The target is the abasic site processing protein from Eubacterium.

Target sequence: MCSRYTFRATIPELKTLFDDAQRHNIPIHEGDIHPNDLTLGLILQGGVKKTVLMRWGYPSTTHSGLIINARSETIQNKPIFSSDFKYRRCLLPMAGFYEWDFKKNLYLFSPKVADAYLCGIFHPADNDFFHFVVLTRPAAGTPASVHHRMPIILSNAQTDQWLSNLNVAHKLLYGEPYLLEKKCLEKHEQLDFLS

Starting binder sequence: MSAEELLDAFRFFLFNLLNDVVDDVFGEGYYNPGIKDKIFEVLEEFVKEARKKGFKNDEEIFDFAVDFAKKKAGDNKELLKAIEDHVKEIRKQ

Co-folded model of the target and the binder:
């Protein structure tokens, strides 16, 4: 499950919005984004691509906790997600994402260039910011050796169609996986009882 | 494949099964930091018990991993159903 990614304000528009949010004491940050964090995301509003404040996670209605991911394979059939996928797609600027393997090792997956966005969906604003979840797919390429799921990642060239065109957005769920580099950040000591 | 390589393969299987079972029972994409810790705890217990028992083939360790997951589910009917449903799908493949 994708539960942590990293954000950097690497383009002038993002940097301007980030600096302005900090000037107004809005609690956003560069670096690691965790569930329930407030961050910047891209949406289409009135035919215009806008950067807005977004909080990671839908409140669970049945348990204490958050819903932070949606599986692309069933997104159109799940009542909690289907309307948001149809009408409320977003993008999260991403410098990389983290995942734990089955041995409790921590890995960072990074694009080679600052050109990557996580695919998301969001709830309508019922306060000062939107709530989002990150879309996932079956892992392919580099992430597959670590976890059976990965986030759906797009290049900057794909962002306009993801936001504006439902049929293209649906096709992008099954597209070629984004090329990523893998780095082991933390190695958990493996207990081996065989001598 | 060595005994430890086989054990790692079914540790990975169990890791993915438990993550999927959590999604089925608590809702797709459900996040609670305590659940990740519990999954790793179950995997450590699985490895210890699997080494004690020893296995001759893939089918024996698969059945043990499935039975181990059911044991950890206890009397929770939703967890048990989710485990059975996923195992049924895997056996079709």
């Amino acid at each position: 499950m994708c539960s942590r990614y990293t954000f950097r304000a690497t383009i002038p528009e993002l940097k301007t919005l980030f600096d302005d949010a900090q000037r107004h004491n809005i609690p956003i940050h560069e670096g690691d984004i965790h569930p329930n964090d407030l961050t910047l995301g891209l949406i289409l509003q009135g035919g215009v691509k806008k950067t807005v404040l977004m909080r990671w996670g839908y409140p669970s209605t049945t348990h204490s906790g958050l819903i932070i991911n949606a599986r692309s394979e069933t997104i159109q059939n799940k009542p909690i997600f289907s309307s948001d996928f149809k009408y409320r797609r977003c993008l999260l600027p991403m410098a990389g994402f983290y995942e734990w393997d089955f041995k409790k090792n921590l890995y960072l997956f990074s694009p080679k260039v600052a050109d990557a966005y996580l695919c998301g969906i969001f709830h309508p604003a019922d306060n000062d910011f939107f709530h989002f979840v990150v879309l996932t797919r079956p892992a392919a390429g580099t992430p597959a050796s670590v976890h059976h799921r990965m986030p759906i990642i797009l290049s900057n060239a794909q962002t306009d169609q993801w936001l504006s065109n439902l049929n293209v957005a649906h096709k992008l769920l099954y597209g070629e996986p984004y090329l990523l580099e893998k780095k082991c950040l933390e190695k958990h000591e493996q207990l081996d009882f065989l001598s | 494949m060595s005994a430890e390589e086989l054990l790692d393969a079914f540790r990975f299987f169990l890791f993915n099964l438990l993550n999927d079972v959590v999604d089925d029972v608590f809702g797709e994409g459900y996040y609670n930091p305590g659940i990740k810790d519990k999954i790793f705890e179950v995997l450590e217990e699985f490895v210890k018990e699997a080494r004690k028992k020893g296995f001759k083939n893939d089918e024996e360790i698969f059945d043990f991993a499935v039975d181990f997951a059911k044991k950890k589910a206890g009397d929770n009917k939703e967890l048990l159903k989710a485990i059975e449903d996923h195992v049924k799908e895997i056996r079709k493949q």

Every structure and every change in binding here is a computer prediction, not a laboratory measurement.

We begin with Glu28Asp, in a loop of the binder. Assuming the binder acquires this mutation, the complex is predicted to be more stable. Glutamate already forms a salt bridge with the target's Lys78, hydrogen-bonds to the backbone of Arg71, and lies against Ala70, Arg71 and Phe81. Aspartate keeps all of that and also nestles against Lys78. The same charge on a shorter arm seems to fit this spot more snugly, and Asp28 joins the baseline, our best design so far.

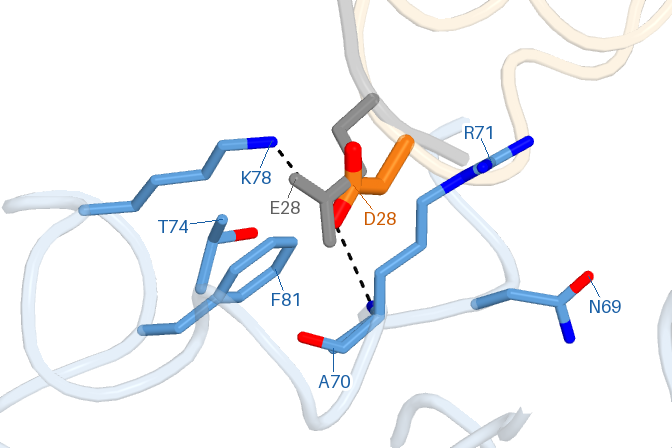
Glu28Asp beside the target's Arg71, Lys78 and Phe81, with the old side chain in gray, the new one in orange and target residues in blue. Here and below, any dashes link polar atoms that lie close in one sampled model; the text goes by what most predictions agree on, which may be fewer bonds.

Round two combines Asn19Gln and Asp28Lys. Due to this pair, the modelled interaction is severely undermined. Gln19 reaches further from the binder's first helix and gains a hydrogen bond to the target's His147. Lys28, however, loses both the salt bridge and the backbone hydrogen bond, and puts a positive charge beside the target's Lys78 and Arg71. Repulsion is a plausible cause, though we cannot separate the mutations. We keep the baseline.

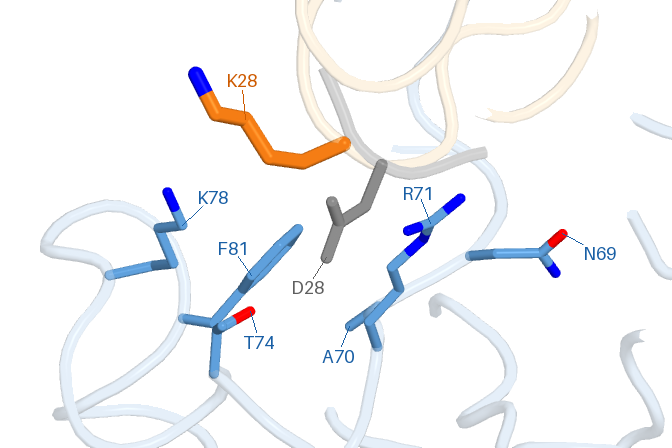
Asp28Lys, shown with the target's Arg71, Lys78 and Phe81.

Next come Phe15Met and Phe40Leu, which greatly compromise predicted affinity for the target. In the baseline, these rings sit on the binder's first and second helices, and both touch the target's Phe102. Phe15 also meets Asp101 and His147, while Phe40 meets Lys104. The replacements are still hydrophobic, but the binder can no longer be placed reliably, so we have no new contacts to read. Flat aromatic surfaces may matter at one or both positions. Neither mutation stays.

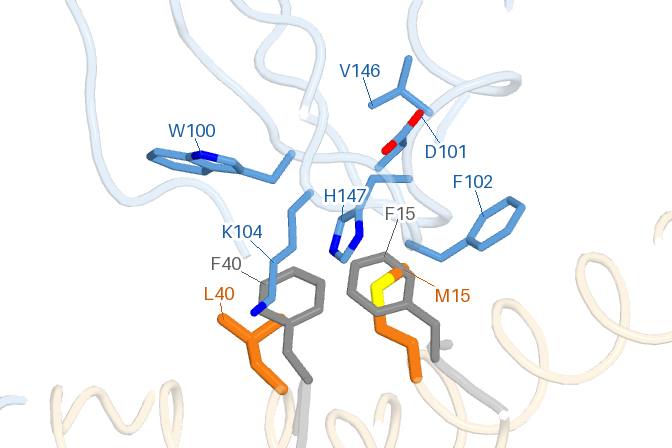
Phe15Met and Phe40Leu near the target's Trp100, Phe102, Lys104 and His147.

Round four tries Asp28Ser. With this mutation, we expect a less stable complex. Serine only grazes the target's Arg71, Lys78 and Phe81, without aspartate's salt bridge or backbone hydrogen bond. Being small and polar is apparently not enough: this site seems to want a negative charge. Asp28 remains.

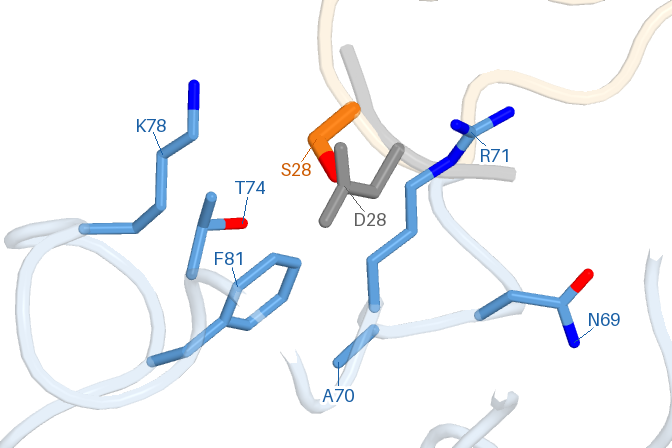
Asp28Ser amid the target's Asn69, Arg71, Lys78 and Phe81.

One step along the loop, we have Gly29Leu. Due to this mutation, the computed interaction is badly weakened. Glycine makes a backbone-to-backbone hydrogen bond with the target's Ile68. Leucine touches the target's Met1 but loses that bond, and the binder's neighboring Asp28 and Tyr30 lose contact with Lys78 and Ile67, respectively. The loop probably needs glycine's small size or flexibility to lie this close, and the baseline keeps it.

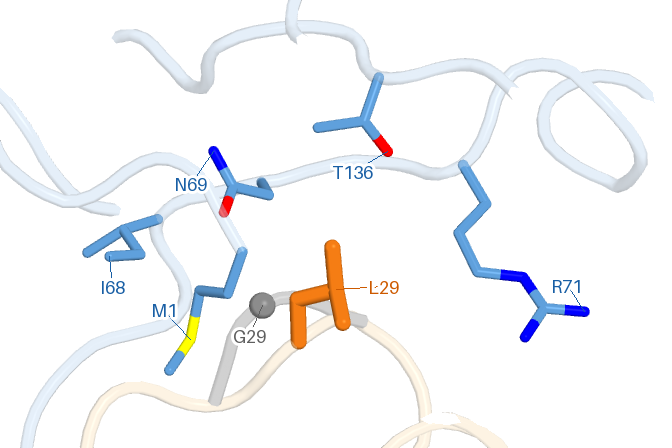
Gly29Leu, with the target's Met1, Ile68 and Asn69.

Round six pairs Tyr30Pro with Lys36Arg, and the mutations sharply compromise predicted affinity. The binder's Tyr30 rests against the target's His63, Ser64 and Ile67 and hydrogen-bonds to the Ser64 backbone, whereas proline touches only Gly65. On the second helix, Arg36 retains lysine's contact with the target's Trp100 but not its hydrogen bond to Ser3. Further off, the binder's Asn16 lets go of His148, and its Asp20 loses a salt bridge to Arg71. Proline may distort the loop, but either mutation could contribute. Both are dropped.

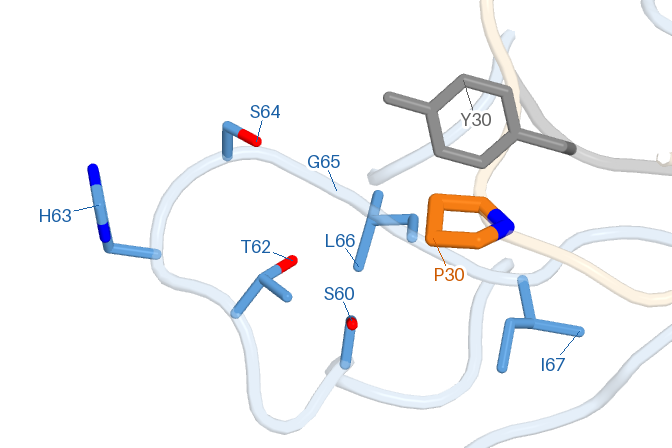
Tyr30Pro alongside the target's His63, Ser64, Gly65 and Ile67.

Now take Phe15Asn. If the binder acquires it, the modelled complex becomes less stable. Asparagine still reaches the target's Phe102 but gives up Asp101 and His147, and the binder's Asp28 also loses its salt bridge with Lys78. With position 15 changed on its own, we have better grounds to infer that a large ring helps span this patch. The baseline stands.

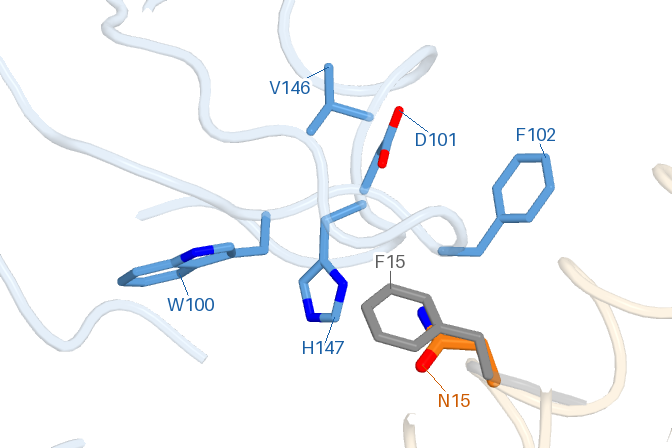
Phe15Asn facing the target's Asp101, Phe102 and His147.

Round eight brings Asn19Glu and Asp23Ile, both on the first helix. Due to these mutations, the predicted interaction is strongly undermined. Where asparagine hardly reaches the target, Glu19 hydrogen-bonds to His147 and touches His148. But Ile23 cannot form aspartate's salt bridge with the target's Arg71 and only brushes that residue. Losing the charge pair may outweigh the new bond, although longer side chains at position 19 have now appeared in two poor designs and could share the blame. We keep neither mutation.

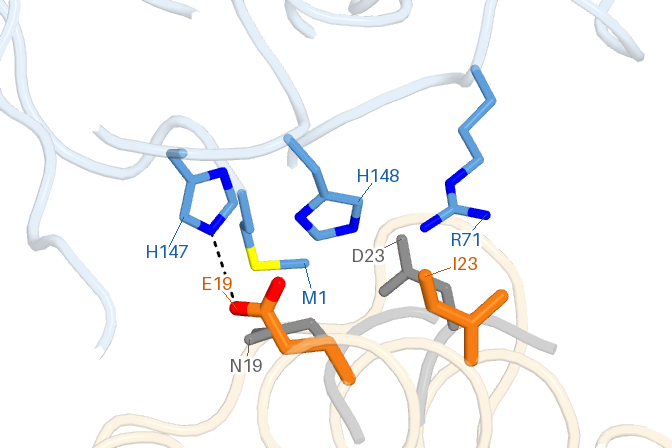
Asn19Glu and Asp23Ile by the target's Arg71, His147 and His148.

Then come Tyr30Glu and Asp37Asn, which compromise the expected affinity. Glu30 hydrogen-bonds to the target's Ser60, Thr62 and Ser64 and stays against Ile67, but lacks tyrosine's contact with His63. On the second helix, Asn37 loses aspartate's faint touch on the target's Lys104, and the binder's Lys36 loses its bond to Ser3. The contacts do not clearly explain the result; perhaps hydrogen bonds that must compete with water are a poor trade for a ring. The baseline is unchanged.

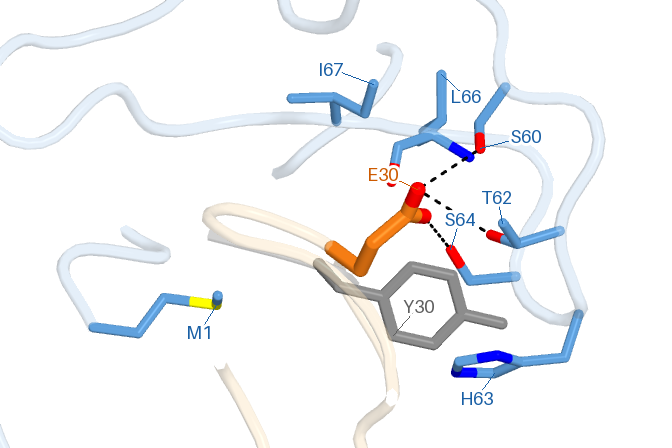
Tyr30Glu among the target's Ser60, Thr62, His63, Ser64 and Ile67.

Round ten is Arg11Gln, on the first helix. Assuming the binder takes this mutation, the complex should be more stable, according to the prediction. Arginine leans on the target's Phe102 and Lys103. Glutamine gives up Lys103, stays against Phe102 and adds a hydrogen bond to the Phe102 backbone. That bond, and the removal of a positive charge next to a lysine, may explain the gain, even though the binder's Asp28 and Lys36 each give up some contact. Gln11 enters the baseline.

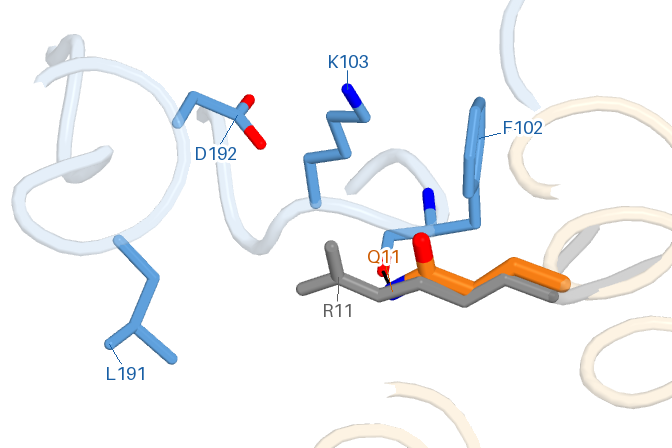
Arg11Gln next to the target's Phe102 and Lys103.

We turn to Asp37Glu. With this mutation, the computed interaction is essentially undisturbed. Asp37 has no lasting contact with the target in the current baseline, while the longer glutamate reaches Lys104 and forms a salt bridge. Why no benefit? Possibly the pair is exposed enough that water serves both charges about as well. We stay with Asp37.

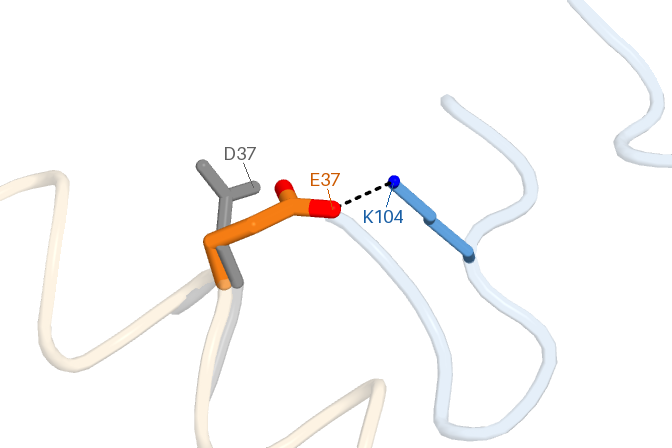
Asp37Glu and the target's Lys104.

Round twelve combines Phe15Tyr and Tyr31Trp, and the mutations boost predicted affinity for the target. Tyr15 preserves the ring's contacts with the target's Asp101, Phe102 and His147 and adds a hydrogen bond to the backbone of Trp100, presumably through its hydroxyl. In the binder's loop, Trp31 keeps the backbone bond to the target's Leu66 and the contacts with Met1, Pro35 and Ile68, while trading Ser3 for closer packing against Leu66. Each extends an aromatic side chain that already fits, but we cannot credit either alone. Both go into the baseline.

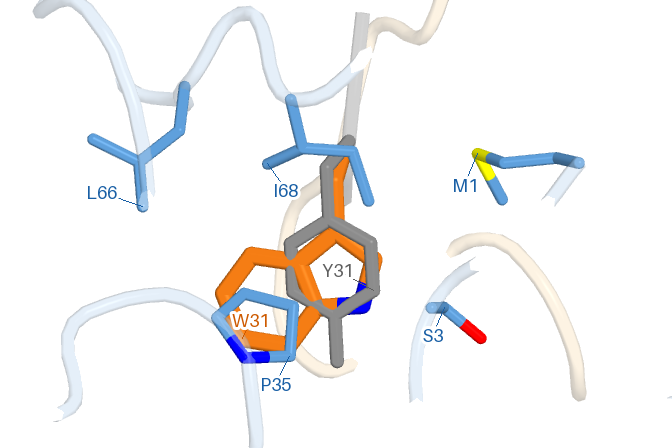
Tyr31Trp with the target's Met1, Ser3, Pro35, Leu66 and Ile68.

Next is Phe12Tyr, on the first helix. Given this mutation, the modelled complex is about as stable as before. Either ring rests on the target's Phe102, and the added hydroxyl finds no hydrogen-bonding partner on the target. The binder's Gln11 picks up a bond to Lys103, without a clear payoff. A hydroxyl seems to offer little here, and Phe12 stays.

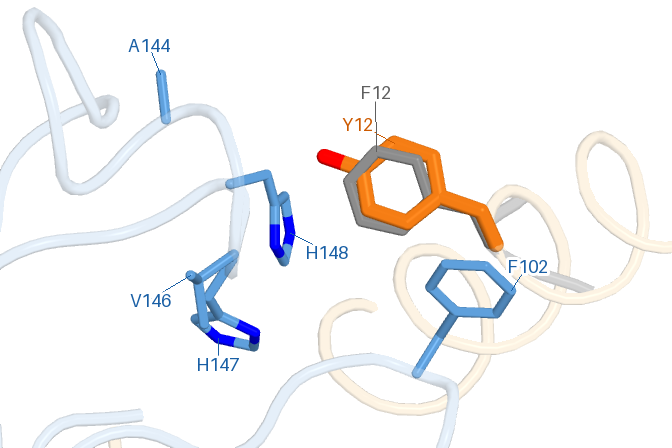
Phe12Tyr near the target's Phe102, Val146 and His147.

Round fourteen tests Gln11Lys with Asp23Glu. Due to these mutations, the predicted interaction is heavily undermined. Lys11 still touches the target's Phe102, but loses the backbone hydrogen bond and returns a positive charge to the vicinity of Lys103. Glu23 keeps the salt bridge with the target's Arg71 but no longer lies snugly against it, and the binder's Asp28 loses its bond to the Arg71 backbone. New hydrogen bonds elsewhere, to the target's His147 and Gln190, apparently do not compensate. The cause could be either mutation or both, and the baseline holds.

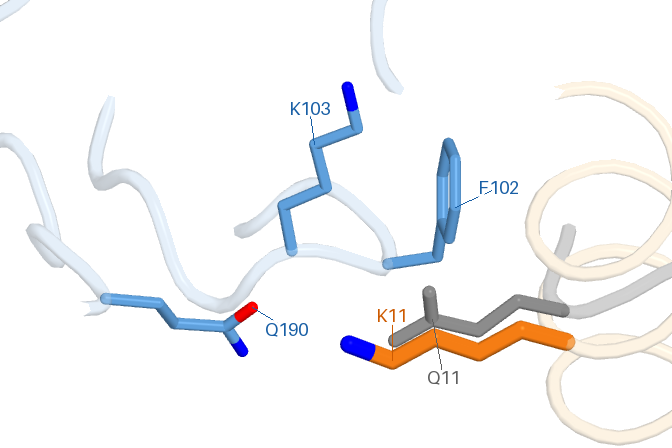
Gln11Lys beside the target's Phe102 and Lys103.

Now consider Phe26Thr and Leu43Lys, which drastically compromise computed affinity. Phe26, on the binder's first helix, lies against the target's His63, while Leu43, on the second, only skims Phe102. After the change, the prediction offers no trustworthy arrangement of the complex. Removing two hydrophobic side chains might damage the interface or the binder's own fold, and we cannot tell which. Both mutations are set aside.

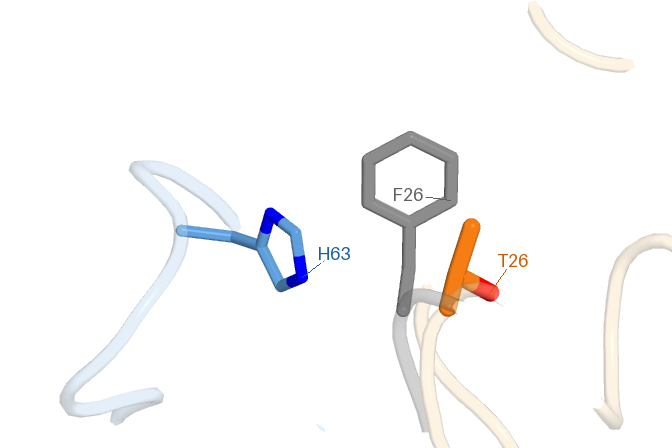
Phe26Thr and the target's His63.

Round sixteen pairs Asp20Ile with Glu44Lys. Assuming the binder acquires both, the complex is predicted to be much less stable. Asp20, on the first helix, links a salt bridge to the target's Arg71 with a hydrogen bond to His148, and isoleucine holds on to neither. Glu44, on the second helix, only grazes the target's His188 and Gln190, and lysine makes no steady contact. The binder's Asp8 and Gln11 also lose interactions with Phe102. Losing Asp20 looks the likelier cause, though it is not tested alone. We keep the baseline.

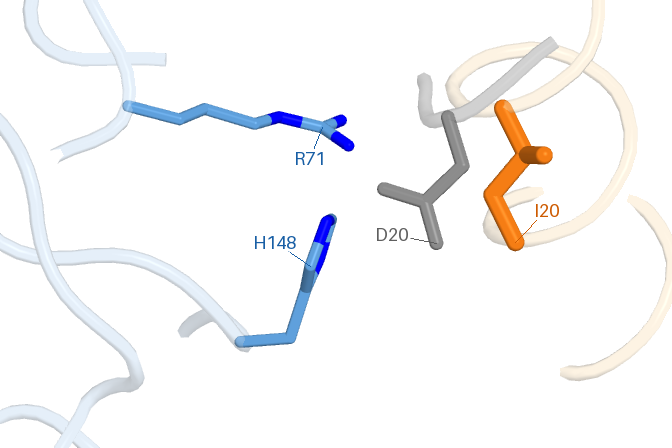
Asp20Ile with the target's Arg71 and His148.

The best design overall is therefore the one from round twelve, carrying Arg11Gln, Phe15Tyr, Glu28Asp and Tyr31Trp. It is predicted to bind far better than the starting design, with a confidently modelled interface.

Final binder sequence: MSAEELLDAFQFFLYNLLNDVVDDVFGDGYWNPGIKDKIFEVLEEFVKEARKKGFKNDEEIFDFAVDFAKKKAGDNKELLKAIEDHVKEIRKQ

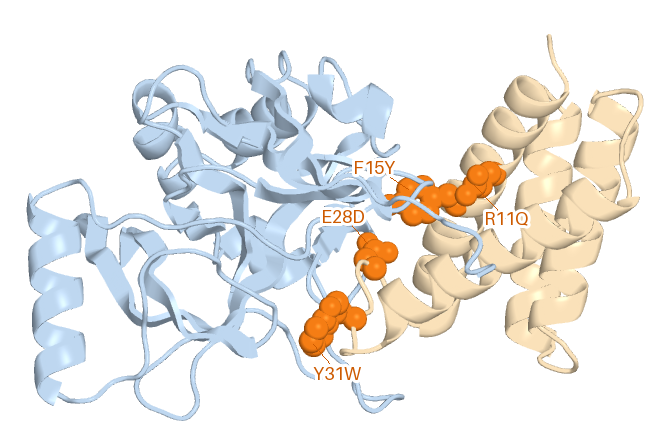
The whole final complex, with the target in pale blue, the binder in pale orange and the side chains that differ from the start as orange spheres.

So what does this target want? Around its Phe102, the predictions favor aromatic side chains at binder positions 12, 15 and 40, with Tyr15 and a neutral Gln11 bonding to the target's backbone. Facing its Arg71, Lys78 and His148, they favor short acidic side chains at binder positions 20, 23 and 28. They also favor a binder loop that hugs the target's Leu66 and Ile68, with glycine at 29 and rings at 30 and 31, while the binder's Phe26 covers His63. The best design retains bonds from its Asp8, Asn16 and Lys36 to the target's Lys103, His148 and Ser3, respectively.

The predictions disfavor positive charges at binder positions 11 and 28, bulk at 29, and replacing the interface rings or aspartates with other kinds of side chain, though several of these lessons rest on paired mutations. An extra salt bridge or hydrogen bond is no guarantee of a gain. What the predictions favor most are modest changes that keep a good contact and refine its fit.